# Designing a minibinder for a phage head-tail adapter protein

The target is a phage head-tail adapter protein from Bacillota.

Target sequence: MRYDTPIFFQKIEHGAYDAATGNYGPQTISETRRMASVFDTGVDMMRLIYGRIEDGSVTAHIQNHYDRAFDRIRIGEKLYKVERARNLRHKQTFVLTEVQE

Starting binder: GPEDLTEEEKSLLRGVLALAWLDSEEEERRLRAILRGMPPEERNAFISIVEAYLGASDGSPSRDAAEIVSEFFDDEDEARAALRRYLRLAREQQ

Predicted starting complex, target first:
Amino acid sequence: MRYDTPIFFQKIEHGAYDAATGNYGPQTISETRRMASVFDTGVDMMRLIYGRIEDGSVTAHIQNHYDRAFDRIRIGEKLYKVERARNLRHKQTFVLTEVQE
Amino acid sequence: GPEDLTEEEKSLLRGVLALAWLDSEEEERRLRAILRGMPPEERNAFISIVEAYLGASDGSPSRDAAEIVSEFFDDEDEARAALRRYLRLAREQQ
């Protein structure tokens, strides 16, 4: 039971500019789900390497490569940015830090 | 038994493996910085975990360690080669 956490790759699409109104249309977010193995990365080590890191860093592993463009990852109600990604032969690893946006 | 790592030991092993992948000179430098900056008791714990993993005479490391290692490497031979390097670097920081 190692890949039991759903994670969601989010792609943010900016609204198109409407020259007639001078406004942008609404932003949309699309999500793609992958099942992942998710663990805490270790806050003390993140601080040693990156200086100041917010609590909530996690490492996520997926069983294949996610090859589409994306902006961030959602896990539950929390949003994460990718600090590092590594492609193994088949699997992919992400070191993630929580963002507030 | 085969489930013999504490939550603290699992977090330590994951943290080192997540943050240093030994793919380049930069990654090796990152691993050295991690190992140098950690408290000596944590560095010693990491050494002990890796020594136990590598020294399993019948290829039966602890279940917890094997699970974690398998997340960061494609196969056992690659994992063991990398862990020998991690161990050497950790001992150098003593």
């Amino acid at each position: 039971m190692r890949y039991d956490t759903p994670i969601f790759f989010q792609k943010i699409e900016h609204g198109a500019y409407d020259a007639a109104t001078g406004n942008y249309g609404p932003q949309t977010i699309s999500e793609t789900r992958r099942m992942a193995s998710v663990f805490d990365t270790g806050v003390d080590m993140m601080r040693l390497i990156y200086g100041r890191i917010e609590d909530g860093s996690v490492t996520a592993h997926i069983q294949n490569h996610y090859d589409r463009a994306f902006d961030r990852i959602r896990i539950g109600e929390k949003l994460y940015k990718v600090e590092r990604a590594r492609n193994l032969r088949h699997k992919q690893t992400f070191v993630l830090t929580e963002v507030q946006e | 038994g085969p489930e013999d790592l504490t939550e603290e030991e699992k977090s330590l092993l994951r943290g080192v493996l997540a943050l240093a992948w030994l793919d380049s000179e930069e990654e090796e430098r990152r691993l050295r910085a991690i190992l140098r900056g950690m408290p000596p008791e944590e560095r010693n714990a990491f050494i002990s975990i890796v020594e136990a993993y590598l020294g399993a005479s019948d290829g039966s490391p602890s279940r917890d360690a094997a699970e974690i290692v398998s997340e960061f490497f494609d196969d056992e031979d690659e994992a063991r080669a990398a862990l020998r390097r991690y161990l050497r670097l950790a001992r150098e920081q003593q």

All structures and binding effects described here were computed, and none was measured.

## 1. Position 71

The glutamate 71 to proline variant was predicted to bind the target far better. In the binder's fourth helix, Glu71 had rested on the target's His61 and hydrogen-bonded to it and to Tyr3. Proline gave up those bonds but lay against both His61 and Met1, while binder Phe73 gained a backbone hydrogen bond to target Lys91. A compact, rigid ring may suit this spot and help position the following loop. This design became the baseline.

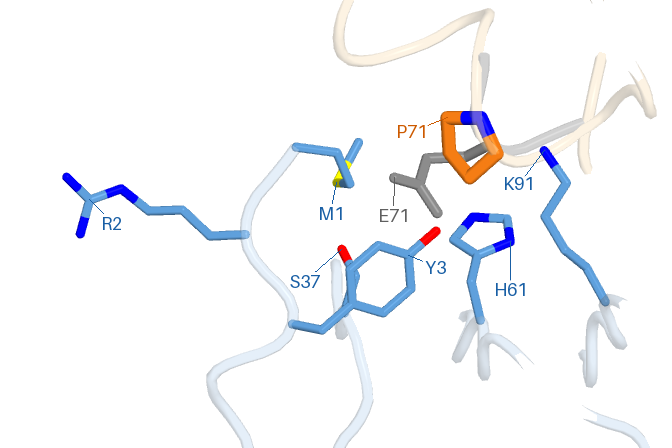
Glutamate 71 to proline near target Met1, Tyr3 and His61, with the old side chain gray, the new one orange and target residues blue. Throughout, dashed lines are the polar contacts of just the one model drawn; the text follows the consensus of the predictions, so the two can differ.

## 2. Positions 33 and 67

Replacing alanine 33 with isoleucine and glutamate 67 with aspartate strengthened predicted binding. In the second helix, Ile33 just reached the target's Leu48 and Ile49, where alanine had made no steady contact. In the fourth, Glu67 had only brushed target Met1, whereas the shorter aspartate sat against it and hydrogen-bonded to its backbone. Binder residues 18 and 19 lost backbone hydrogen bonds to target Arg84. Either replacement could explain the gain, and both were carried forward.

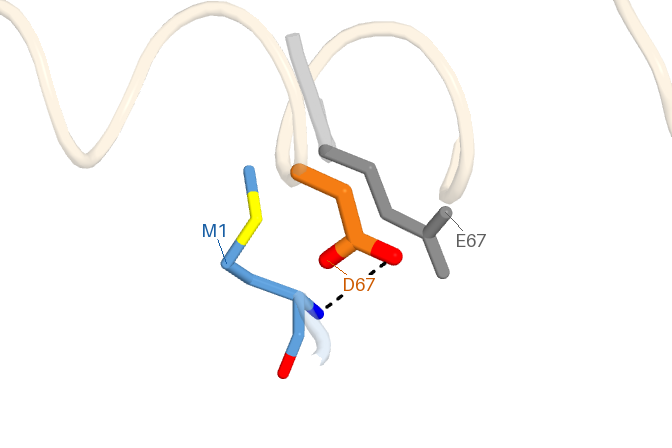
Glutamate 67 to aspartate beside target Met1.

## 3. Position 18

With alanine 18 changed to lysine, the modelled interaction was strongly disfavoured. Ala18, in the first helix, had sat against Thr59 on a target strand. The lysine design could not be placed reliably on the target, perhaps because a long, charged side chain had no room there. The baseline stood.

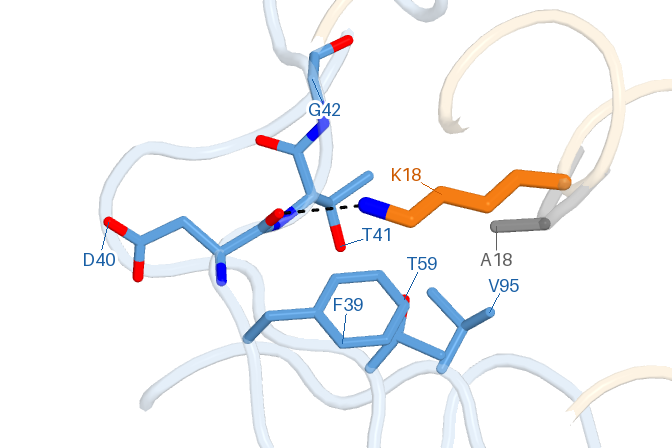
Alanine 18 to lysine near target Phe39, Thr41, Thr59 and Val95.

## 4. Positions 14, 19, 23 and 30

With arginine 14 to isoleucine, leucine 19 to isoleucine, aspartate 23 to glutamate and arginine 30 to methionine, the binder was expected to hold the target much more loosely. Leu19, in the first helix, had nestled among the target's Thr41, Met45, Met46 and Val95. Isoleucine, which branches closer to the backbone, reached only Met45 and Ile49. Met30 stayed on target Ile49 but lacked arginine's hydrogen bond to Tyr50.

Ile14 still touched target Phe39, and Glu23 kept the salt bridge to target Arg86, although binder Phe72 lost its backbone bond to that arginine. Poorer packing at 19 was a plausible cause, but this design could not separate the replacements. None was kept.

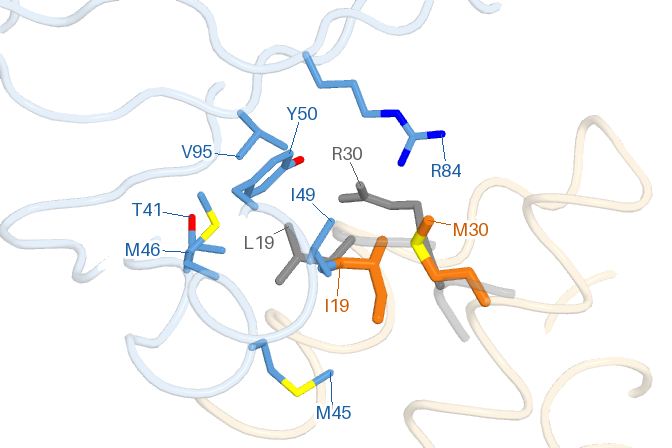
Leucine 19 to isoleucine and arginine 30 to methionine near target Met45, Met46, Ile49 and Tyr50.

## 5. Positions 18, 34, 50 and 70

The variant combining alanine 18 to serine, isoleucine 34 to leucine, valine 50 to leucine and serine 70 to glutamine was predicted to bind better. Ser18 remained small enough to sit against target Thr59, and its hydroxyl allowed a new hydrogen bond there. Leu34, in the second helix, extended the contact from target Ile49 to Met45 and Leu48, covering more of that hydrophobic helix face.

Binder residue 50 made no steady contact in either form, and Gln70 kept the backbone bond to target Lys91. Binder Ile33 also settled onto Ile49, and Phe72 onto target Thr93. Ser18 and Leu34 looked the likeliest contributors, though neither was tested alone. All four replacements entered the baseline.

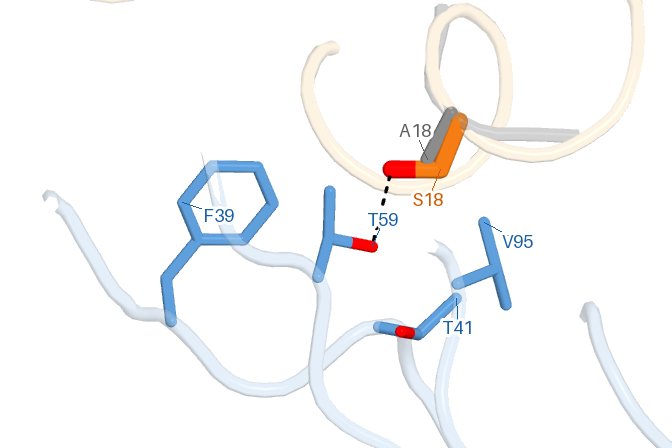
Alanine 18 to serine near target Thr41, Thr59 and Val95.

## 6. Positions 35, 37, 67 and 78

Leucine 35 to valine, glycine 37 to alanine, aspartate 67 to glutamate and glutamate 78 to alanine together weakened computed binding. Back as glutamate, residue 67 lost its packing and hydrogen bond with target Met1, suggesting that side-chain length mattered as well as charge. Ala37 met target Leu48 more fully than glycine had, while residues 35 and 78 had no steady contact before or after. Losing Met1 was the most visible explanation, though changes within the binder could have contributed. The design was dropped.

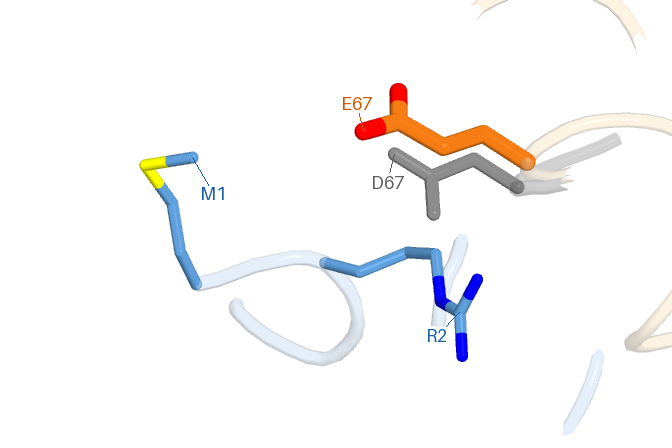
Aspartate 67 to glutamate near target Met1 and Arg2.

## 7. Positions 19, 42, 67 and 73

Under leucine 19 to phenylalanine, glutamate 42 to isoleucine, aspartate 67 to tryptophan and phenylalanine 73 to glycine, the predicted interaction was heavily disfavoured. No dependable binding arrangement emerged. In the baseline, Leu19 fitted among target Thr41, Met45, Met46 and Ile49, Glu42 grazed Met45, Asp67 held Met1, and Phe73 bonded through its backbone to Lys91. The aromatic rings may have crowded their sites, and glycine may have loosened the loop, but no single cause could be assigned. The baseline was retained.

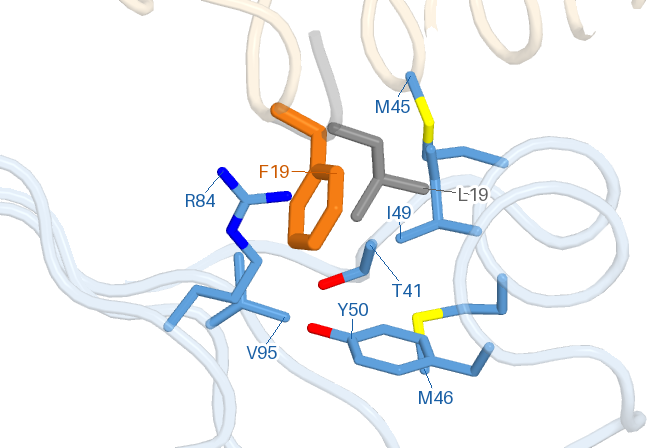
Leucine 19 to phenylalanine near target Thr41, Met45, Met46 and Ile49.

## 8. Position 21

Changing tryptophan 21 to aspartate left the binder gripping far more loosely in the prediction. From the loop after the first helix, Trp21 had lain across the target's Arg84, Ala85 and Arg86. Aspartate hardly reached the arginines, and binder Asp23 lost its salt bridge to Arg86. An acid might seem a natural partner here, but arginine also offers flat and aliphatic surfaces, which the broad indole ring probably used. Tryptophan stayed.

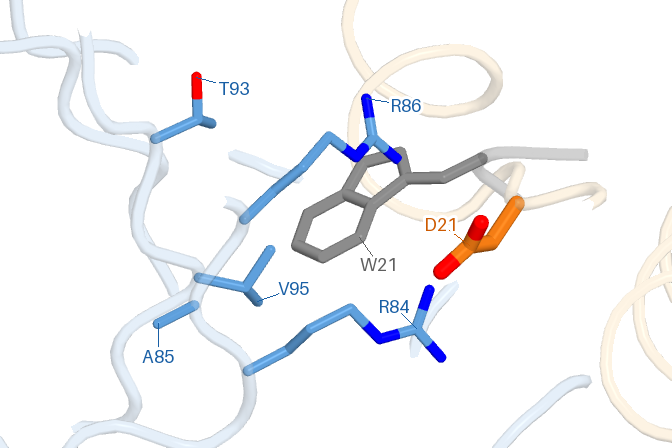
Tryptophan 21 to aspartate beside target Arg84, Ala85 and Arg86.

## 9. Position 18

The serine 18 to lysine variant was predicted to bind far worse. Serine had fitted against target Thr59 and hydrogen-bonded to it, while lysine again yielded no credible complex. Since alanine had managed without that bond, lysine's size or charge was the likelier problem. Serine was kept.

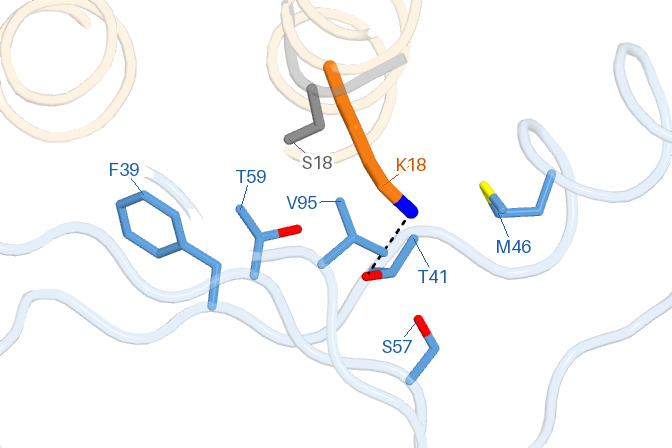
Serine 18 to lysine near target Phe39, Thr41, Thr59 and Val95.

## 10. Position 89

Replacing the binder's leucine 89 with isoleucine roughly preserved predicted binding. Neither side chain, in the fifth helix, made steady contact with the target, so a conservative exchange presumably had little to disturb. The baseline kept leucine.

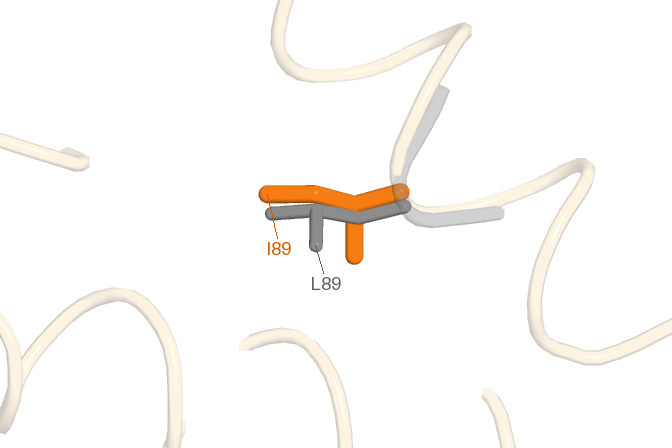
Leucine 89 to isoleucine, with no target residue close enough to be drawn.

## 11. Position 14

With arginine 14 changed to isoleucine on its own, the modelled interaction was essentially unaffected. Both side chains leaned on target Phe39 from the first helix, so a positive charge appeared unnecessary. Other contacts shifted: binder Ile68 picked up Phe39, for example, while Phe72 lost it. This suggested that the drop in design 4 came from its other replacements or their combination. Arginine remained in the baseline.

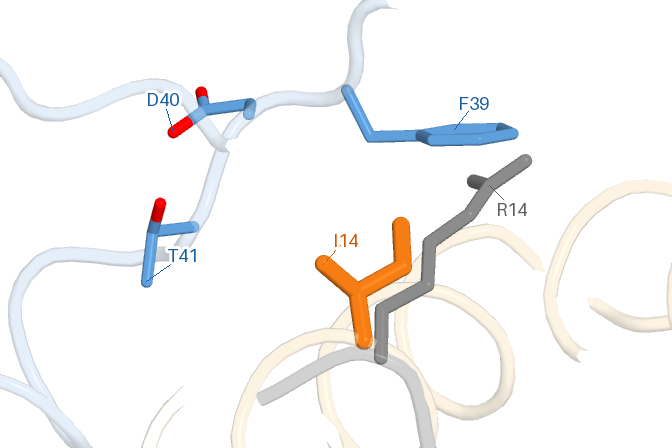
Arginine 14 to isoleucine near target Phe39, Asp40 and Thr41.

## 12. Positions 23, 34, 67 and 71

With aspartate 23 to threonine, leucine 34 to glutamate, aspartate 67 to isoleucine and proline 71 to valine, the binder was expected to attach much more loosely. Its position on the target was too uncertain to read contacts. The replacements removed the charge that paired with target Arg86, put an acid where leucine had covered Met45, Leu48 and Ile49, and altered both residues lying on Met1. Any of these might have hurt, and none was carried forward.

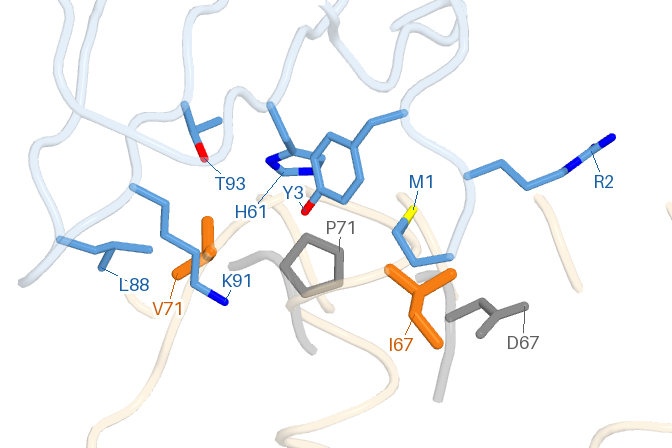
Proline 71 to valine and aspartate 67 to isoleucine, laid onto the earlier design's pose, near target Met1, Tyr3 and His61.

## 13. Position 71

The proline 71 to phenylalanine variant was computed to bind far worse. Phenylalanine kept the contacts with target Met1 and His61, reached Ser37 and added a backbone hydrogen bond to His61. Elsewhere, however, binder Arg30, Ile33 and Met38 lost their respective contacts with target Tyr50, Ile49 and Met45. The larger ring may have shifted the binder away from that helix, so more local contact did not mean a better overall fit. Proline stayed.

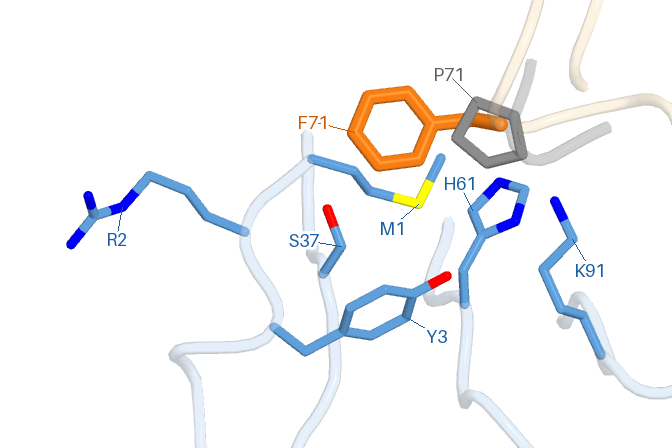
Proline 71 to phenylalanine near target Met1, Ser37 and His61.

## 14. Position 72

Replacing phenylalanine 72 with lysine sharply weakened predicted binding. At the end of the fourth helix, Phe72 had nestled against target Phe39, His61 and Thr93, with a backbone hydrogen bond to Arg86. The lysine design found no convincing placement, probably because a flexible, charged chain could not stand in for a ring in that largely uncharged patch. It was discarded.

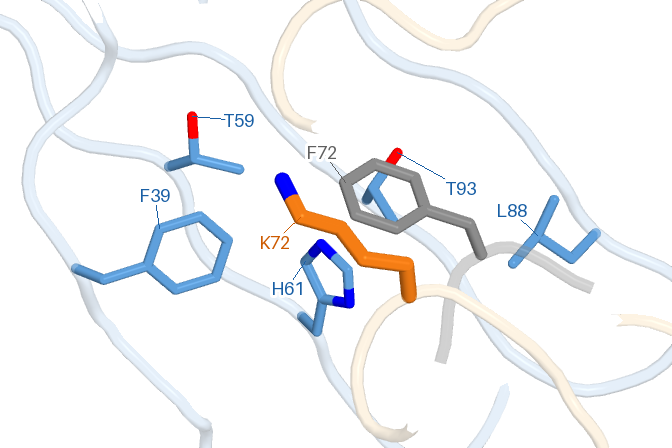
Phenylalanine 72 to lysine near target Phe39, His61 and Thr93.

## 15. Position 20

Under alanine 20 to tyrosine, the predicted interaction was disfavoured. Ala20, in the loop after the first helix, had only skimmed target Arg84. Tyrosine reached target Ile49, and binder Gly15 and Leu19 gained backbone hydrogen bonds. However, binder Arg30 and Ile33 came off Ile49, and Leu34 off target Leu48. The ring seemed to compete with the second helix for surface it already covered. Alanine was retained.

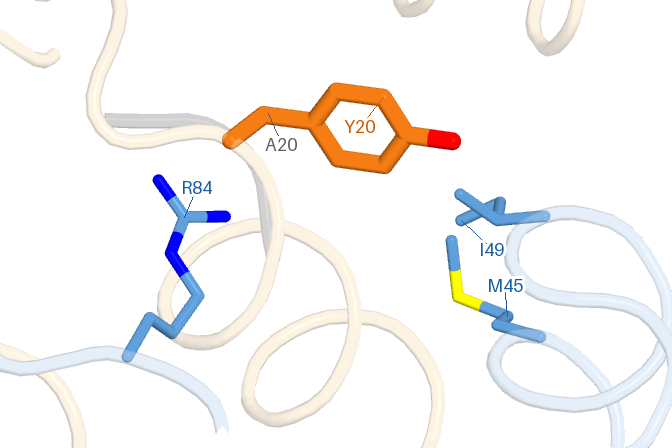
Alanine 20 to tyrosine near target Met45, Ile49 and Arg84.

## 16. Position 14

With arginine 14 changed to lysine, the binder was expected to hold the target more loosely. Lysine still rested on target Phe39, and a few contacts appeared elsewhere, so the contacts did not explain the decline. Since isoleucine had been tolerated, charge was evidently a poor guide here. Arginine stayed.

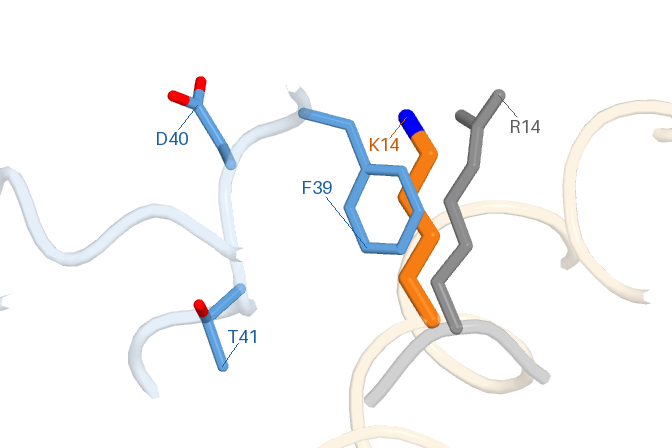
Arginine 14 to lysine near target Phe39, Asp40 and Thr41.

## The best design and what the target wants

Design 5 was the best overall, with a confidently modelled interface and far better predicted binding than the start. It carried the replacements Ser18, Ile33, Leu34, Leu50, Asp67, Gln70 and Pro71.

Final binder: GPEDLTEEEKSLLRGVLSLAWLDSEEEERRLRILLRGMPPEERNAFISILEAYLGASDGSPSRDAADIVQPFFDDEDEARAALRRYLRLAREQQ

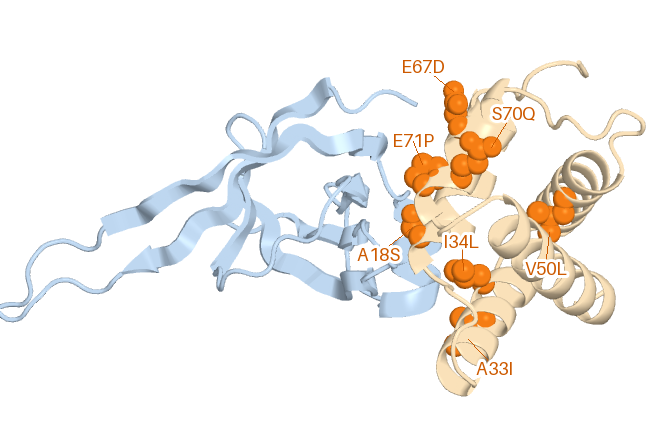
The whole final complex, with the target pale blue, the binder pale orange and side chains that differ from the start as orange spheres.

The clearest preferences came from single replacements. The predictions favoured proline at binder position 71 against target Met1 and His61, tryptophan at 21 across Arg84 to Arg86, and phenylalanine at 72 against Phe39, His61 and Thr93. Position 18, facing target Thr59, suited a small residue such as serine or alanine. Position 14 accepted arginine or isoleucine on target Phe39, but did worse with lysine.

Combined replacements pointed more tentatively to leucines at 19 and 34 and isoleucine at 33 on the target's hydrophobic helix, and to a short aspartate at 67 for the Met1 backbone. Binder Asp23, Glu27, Asp74 and Asp75 paired with target Arg86, Arg84 and Arg89, though those salt bridges were never tested individually.

The predictions argued against charged replacements at the packing positions 18, 21 and 72, and against bulky rings at 20 and 71, where new contacts came with losses along the target's helix.